# Nanobody variants against ATP synthase subunit F

The target is subunit F of ATP synthase from Tissierellales.

Target sequence: MISFAISRNRDVLRGLRLSGIDGVFCKDKNDLKTNFLETKEKKNIGLIILTEPDFNEIEEEVTKVKIKNSLPLIVTIPGINGLEDKNFILKYIKDSIGLKI

Starting nanobody, numbered sequentially rather than by an antibody scheme: EVQLLESGGGEVQPGGSLRLSCAASGFTVSNYYMSWYRQAPGKQREWVSVITKRGRTGYAESVKGRFTISRDNAKNTLYLQMSSLRAEDTAVYYCARSRMTPLGFIVLSWGQGTLVTVKP

Predicted structure:
Amino acid sequence: MISFAISRNRDVLRGLRLSGIDGVFCKDKNDLKTNFLETKEKKNIGLIILTEPDFNEIEEEVTKVKIKNSLPLIVTIPGINGLEDKNFILKYIKDSIGLKI
Amino acid sequence: EVQLLESGGGEVQPGGSLRLSCAASGFTVSNYYMSWYRQAPGKQREWVSVITKRGRTGYAESVKGRFTISRDNAKNTLYLQMSSLRAEDTAVYYCARSRMTPLGFIVLSWGQGTLVTVKP
């Protein structure tokens, strides 16, 4: 299973791709919602990554999916500055899903 | 101490309306995802509605258009306005304090419940 990013922010997507995480650019809220709803149905995707602003824009849709407590996992990351530290992304994800050392 | 106290349940005729209240103490409702769940006799507890920290709302398909979740931050109280009630809405209704996580939507605290009965 792979991780996949969905964002209206091209710089965020570029940073994630440099870290080996593929994604899709969304031009607006409707595009963001459509891509999220399509991506959540893809069986090869185990983790969807959203920035906090993108999550806030489609929070209702994300919440409905998470209430079912099924894959994919959905993680929000901080804004642009968090993408300049590749170790932060991995640590943030591990902490968010409850993996403890 | 976290407490959630539901009220406003009762008997109502089909097509009628009720407003449920959930008075919260020990935490601030706007800092959490606040939800309503319900449990009909012999069934598992099911999600009904949510209001997010930012005030956005979501509804189960079975109640969309008939139920409205809201909150009053000054009173630290969650509401569920129910209208066009049907027999299948008969259940014990629970207020829930919840958190969004990558693993899912986790209920941290439950209220005691309030009974809603829809009878002819």

Every structure and every effect on binding described here is a computational prediction, not a measurement.

Trial 1. Leu103→Asp replaces a CDR3 leucine that rests against target Leu73 and Ile97. The mutation is predicted to weaken binding, so the starting design remains the parent sequence. No reliable pose emerges, but a short, charged side chain is probably a poor match for these two nonpolar neighbours.

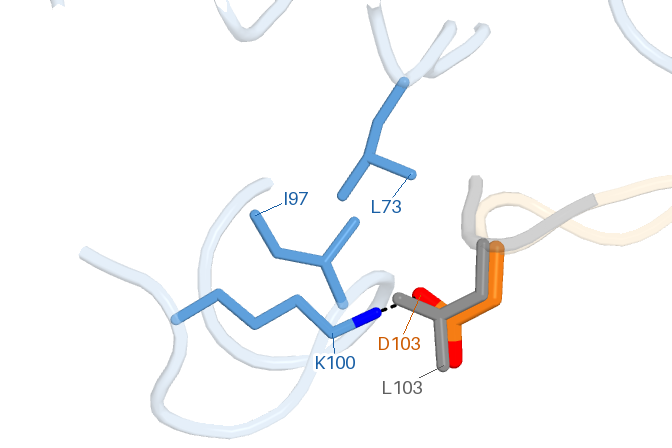
Leu103→Asp, with the old side chain in gray, the new one in orange, and target Leu73, Ile97 and Lys100 in blue. Only one of the repeated predictions is pictured each time, with dashes for its possible hydrogen bonds; the description keeps to bonds found in a majority of the models.

Trial 2. Thr52→Tyr changes a CDR2 residue that both touches target Glu59 and hydrogen-bonds to it. Computed binding goes down. The variant cannot be placed on the target with confidence; one possibility is that a ring is too bulky for the space threonine occupies.

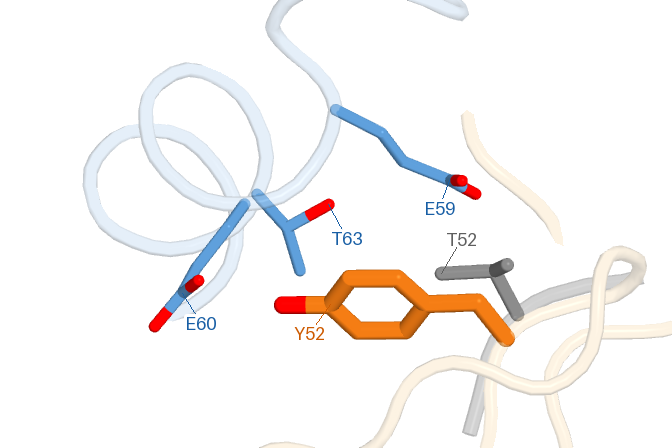
Thr52→Tyr beside target Glu59, Glu60 and Thr63.

Trial 3. Tyr33→Asn alters CDR1, where the tyrosine hydrogen-bonds to target Glu59 and lies against Thr63. The variant underperforms in silico. Its pose is uncertain, but asparagine, although able to form hydrogen bonds, likely lacks the reach and surface to serve both helix residues.

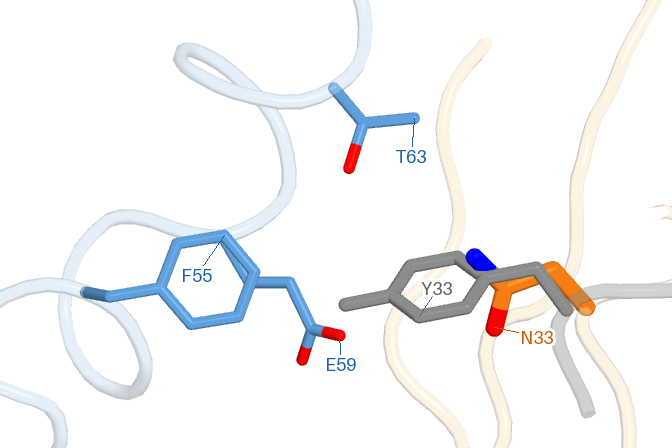
Tyr33→Asn with target Phe55, Glu59 and Thr63.

Trial 4. Arg54→Leu removes a positive charge from CDR2, at a residue touching target Asn56. Predicted binding weakens. There is no dependable pose to inspect, though a nonpolar side chain plausibly suits this glutamate-rich stretch of the target less well than arginine does.

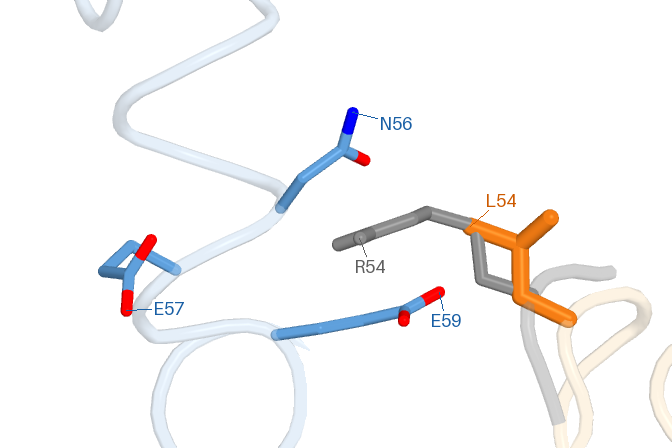
Arg54→Leu near target Asn56, Glu57 and Glu59.

Trial 5. Met100→Asp swaps out a CDR3 side chain that lies against target Thr63 and Lys66. Computed binding falls, and the starting design is still the parent sequence. The new contacts are unresolved. Methionine probably covers the nonpolar parts of those residues, which aspartate cannot do even though its charge complements lysine.

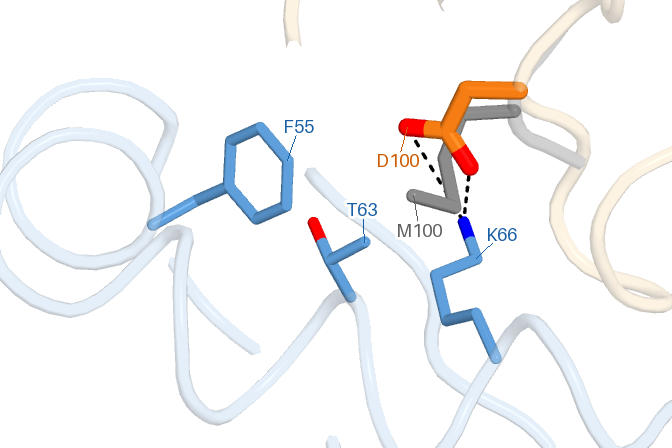
Met100→Asp with target Phe55, Thr63 and Lys66.

Trial 6. Phe105→Tyr adds a hydroxyl to a CDR3 residue that contacts target Ile67 and hydrogen-bonds through its backbone to Asn69. The mutation is predicted to strengthen binding and enters the parent sequence. Tyrosine keeps the Ile67 contact but loses the Asn69 bond. Nearby, binder Pro102 leaves target Ser96 and gains a backbone-to-backbone hydrogen bond with Thr76, while binder Leu103 trades target Leu73 for Val75 and Ser96. The benefit may therefore come from the loop settling against the target's strand.

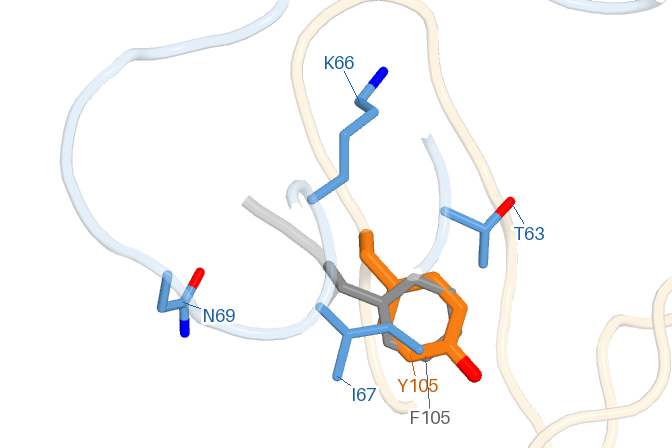
Phe105→Tyr beside target Lys66, Ile67 and Asn69.

Trial 7. Gly58→Ala adds a methyl group at a CDR2 position with no consistent target contact. The variant outperforms the parent sequence in silico and replaces it. Alanine touches target Lys64, binder Arg54 gains a salt bridge to target Glu59, and binder Arg56 hydrogen-bonds to the backbone of target Asn56. The methyl may fill a small gap while steadying a loop that glycine leaves flexible.

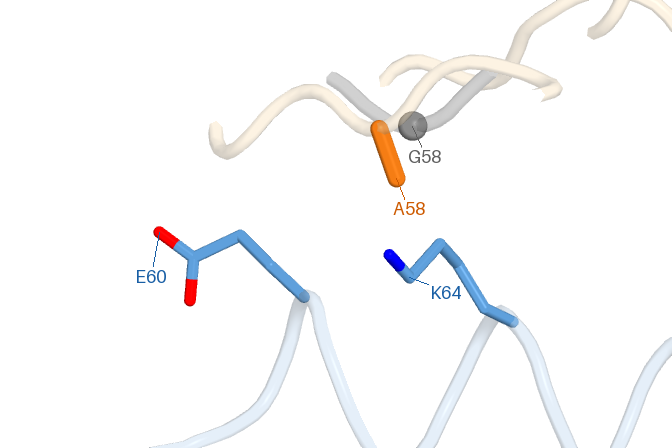
Gly58→Ala with target Glu60 and Lys64.

Trial 8. Thr52→Val exchanges a hydroxyl for a methyl in the residue that touches and hydrogen-bonds to target Glu59. Computed binding drops. Valine keeps the contact without the hydrogen bond, and binder Met100 picks up target Phe55. Since the two side chains are similar in size, the hydroxyl's polarity seems to matter here.

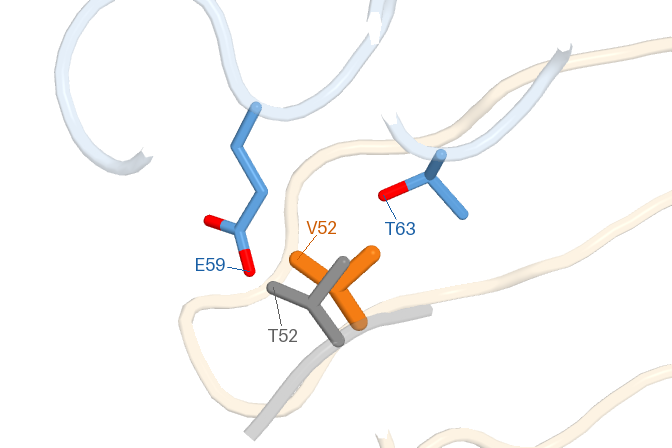
Thr52→Val next to target Glu59 and Thr63.

Trial 9. Arg54→Thr shortens a side chain that now touches target Asn56 and forms a salt bridge with Glu59. The prediction is weaker binding. Threonine does hydrogen-bond to Glu59, but this apparently cannot replace arginine's charge and reach, both of which leucine also lacks.

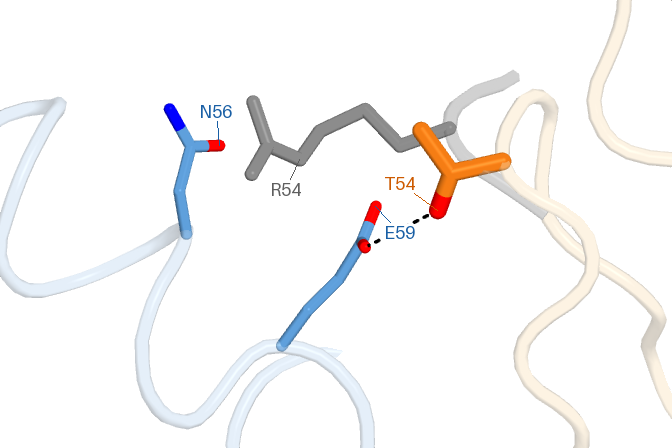
Arg54→Thr with target Asn56 and Glu59.

Trial 10. Gly104→Glu puts an acid at a CDR3 position that only grazes target Lys66. Computed binding goes up, and the mutation joins the parent sequence. Glutamate makes just glancing contact with target Lys66 and Lys100, so direct contacts do not explain the gain. Longer-range attraction to these lysines is one possibility.

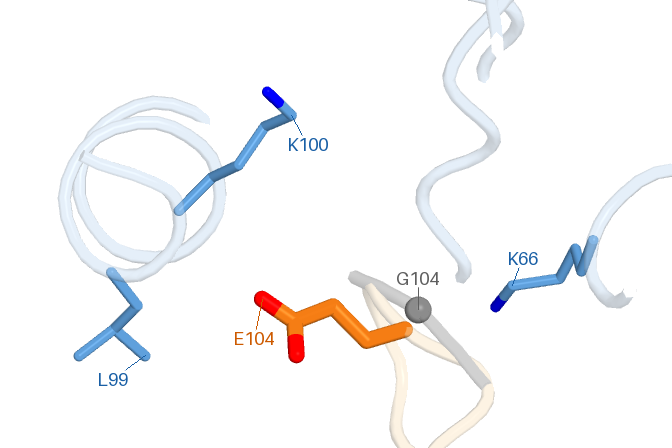
Gly104→Glu near target Lys66, Leu99 and Lys100.

Trial 11. Leu103→Ile moves the branch point of a side chain that, in this parent sequence, rests on target Ser96 and Lys100. Predicted binding is essentially unchanged, and leucine stays. Isoleucine retains only Ser96, suggesting that the Lys100 contact contributes little.

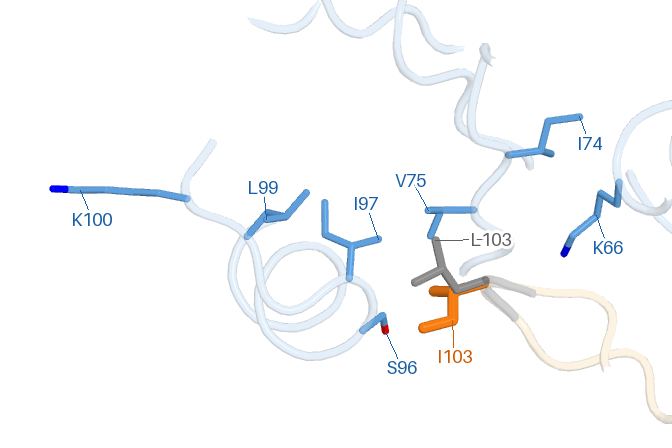
Leu103→Ile among target Val75, Ser96, Ile97 and Lys100.

Trial 12. Leu103→Glu brings a negative charge to the same site beside target Ser96 and Lys100. The variant performs about as well as the parent sequence in silico and is not adopted. Glutamate still touches Ser96, so an acid can be tolerated here. Its extra methylene may explain the contrast with aspartate, although that mutation was made in a different parent sequence.

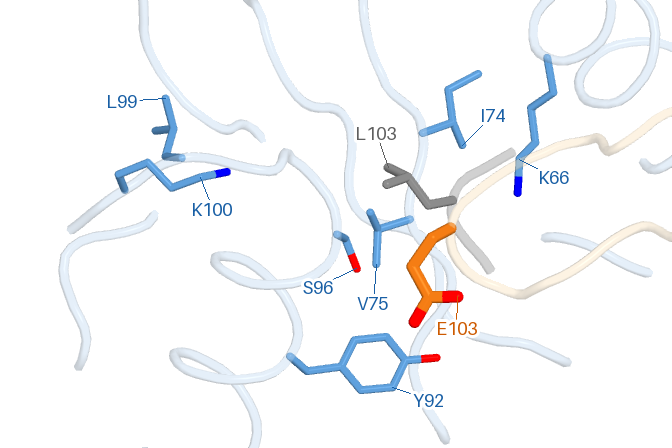
Leu103→Glu among target Val75, Tyr92, Ser96 and Lys100.

Trial 13. Thr52→Asp replaces a threonine that now lies against target Glu59 without the earlier hydrogen bond. Computed binding falls sharply. Aspartate sits close to the like-charged Glu59, binder Arg54 stops resting on target Asn56, and binder Arg56 loses its contact and salt bridge with target Glu60. Repulsion probably disturbs the surrounding CDR2 loop.

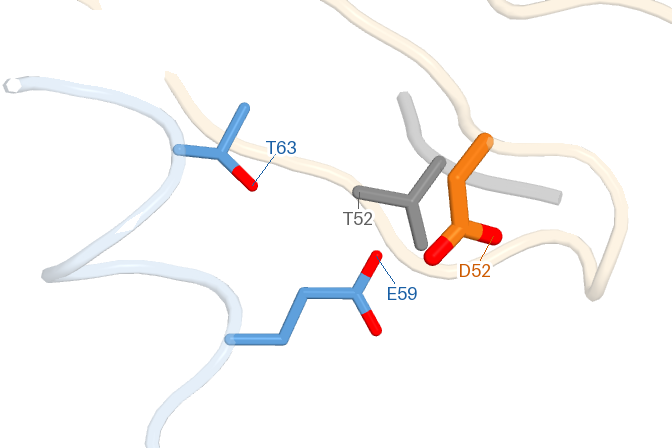
Thr52→Asp beside target Glu59 and Thr63.

Trial 14. Arg56→Tyr changes a CDR2 residue that hydrogen-bonds to the backbone of target Asn56 and lies along Glu60, forming a salt bridge with it. The mutation is predicted to weaken binding. Tyrosine gives up these interactions and leans on target Glu59 instead. A neutral ring is likely a poorer partner for this acidic helix.

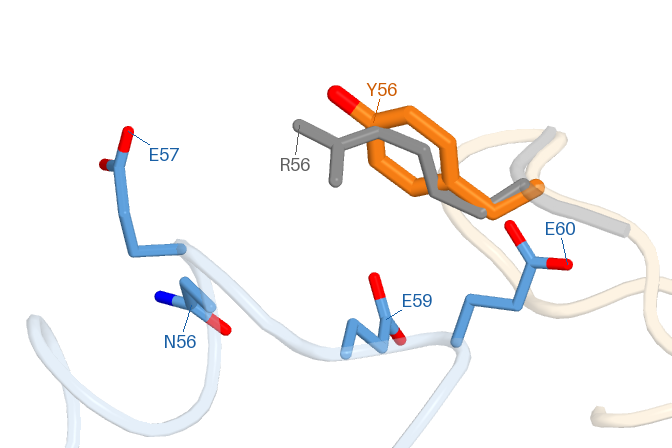
Arg56→Tyr with target Asn56, Glu57, Glu59 and Glu60.

Trial 15. Ala58→Tyr enlarges the small side chain touching target Lys64. In silico, the variant underperforms. Tyrosine contacts target Glu59 and Glu60 and hydrogen-bonds to the former; the backbone of binder Tyr59 bonds to target Lys64, and the binder's own Lys64 forms a salt bridge with target Glu60. However, binder Tyr33, Thr52 and Arg54 lose their packing against target Thr63, Glu59 and Asn56, respectively. The ring seems to make its new contacts by displacing more valuable ones.

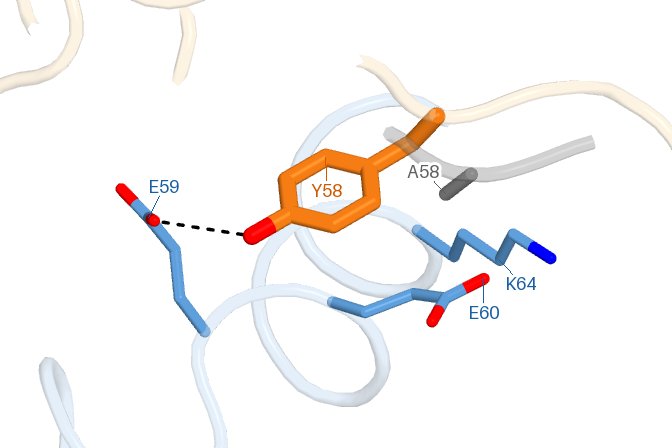
Ala58→Tyr near target Glu59, Glu60 and Lys64.

Trial 16. Tyr105→Ser removes the CDR3 ring that lies against target Lys66 and Ile67. Predicted binding is much weaker. Serine still touches Ile67 and restores the backbone bond to target Asn69. Elsewhere, binder Val50 loses target Ile67, binder Met100 loses target Thr63, and the salt bridge from binder Arg56 to target Glu60 breaks. The ring probably helps seat the wider interface.

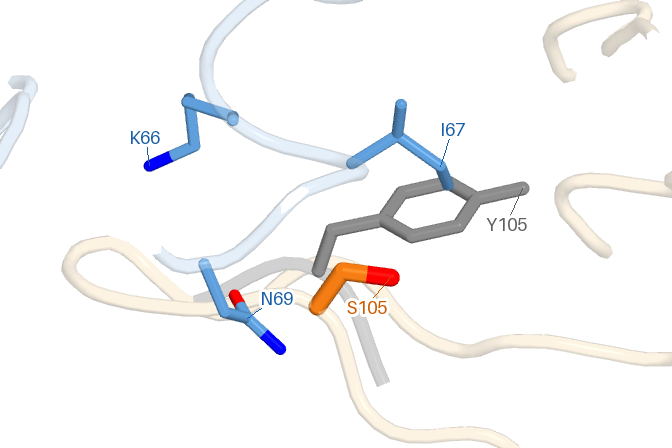
Tyr105→Ser with target Lys66, Ile67 and Asn69.

Trial 17. Tyr33→Ser keeps a hydroxyl but drops the ring from the residue that hydrogen-bonds to target Glu59 and touches Thr63. Computed binding goes down steeply. Serine makes no lasting target contact, and binder Arg56 shifts from target Glu60 to Glu59, losing its salt bridge. As with asparagine, the side chain appears too short to span the gap.

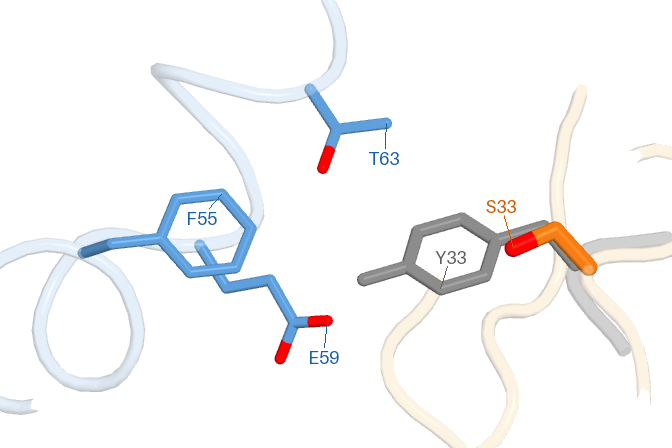
Tyr33→Ser with target Phe55, Glu59 and Thr63.

Trial 18. Leu103→Tyr introduces a ring where leucine meets target Ser96 and Lys100. Computed binding holds roughly level, and the parent sequence is retained. Like isoleucine and glutamate, tyrosine keeps only Ser96, suggesting that this site is not a tightly fitted pocket.

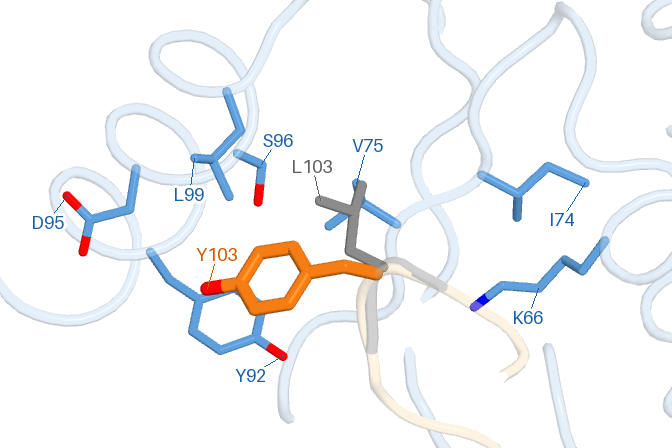
Leu103→Tyr among target Val75, Tyr92, Asp95 and Ser96.

Trial 19. Tyr59→Met changes a CDR2 residue that merely brushes target Lys64. There is no appreciable change in predicted binding, so tyrosine stays. Methionine is equally peripheral. The binder's Lys64 is no longer close to the target's Lys64, but separating these like charges apparently brings little benefit.

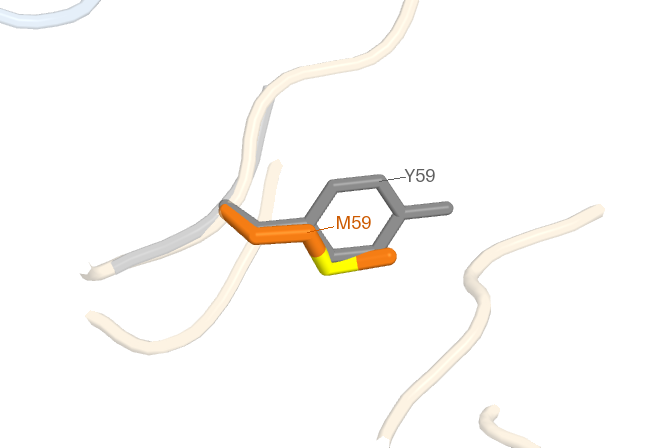
Close-up of Tyr59→Met, with no target residue near enough to be drawn.

The best design overall carries Phe105→Tyr, Gly58→Ala and Gly104→Glu. It far outperforms the starting nanobody in silico, and its interface is predicted with moderate confidence.

Final sequence: EVQLLESGGGEVQPGGSLRLSCAASGFTVSNYYMSWYRQAPGKQREWVSVITKRGRTAYAESVKGRFTISRDNAKNTLYLQMSSLRAEDTAVYYCARSRMTPLEYIVLSWGQGTLVTVKP

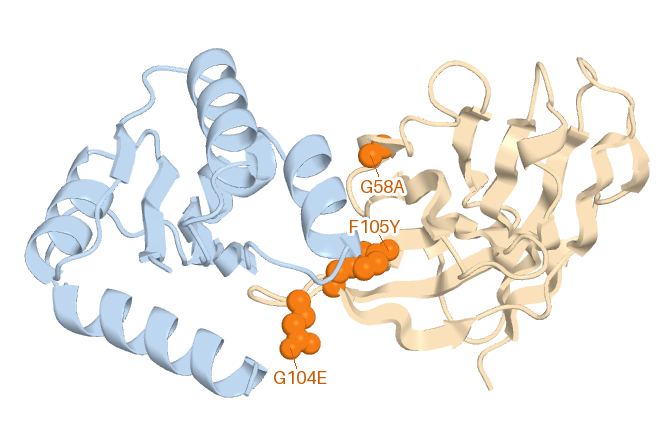
The final complex, with the target in pale blue, the binder in pale orange, and the side chains that differ from the start as orange spheres.

The predictions favor a binder that matches two kinds of chemistry along the target's helical surface. Around target Glu59 and Glu60, they favor long, positive side chains at binder positions 54 and 56, a tyrosine at 33, and a small, neutral, polar threonine at 52. At binder position 58, alanine does better than either glycine or tyrosine.

Around target Thr63, Lys66 and Ile67, they favor broad packing from binder Met100 and Tyr105, alongside the untested contacts of Trp47 and Val50. Glutamate is preferred to glycine at binder position 104, near the target's lysines, and the CDR3 backbone hydrogen-bonds to target Lys66 and Thr76. In the final design, binder position 103 accepts several medium or large side chains, and 59 accepts methionine.

The changes to avoid most are aspartate at binder position 52 and serine in place of the rings at 33 and 105. The predictions also disfavor bulk at 52 or 58, valine at 52, loss of either CDR2 arginine, and, in the starting design, aspartate at 100 or 103.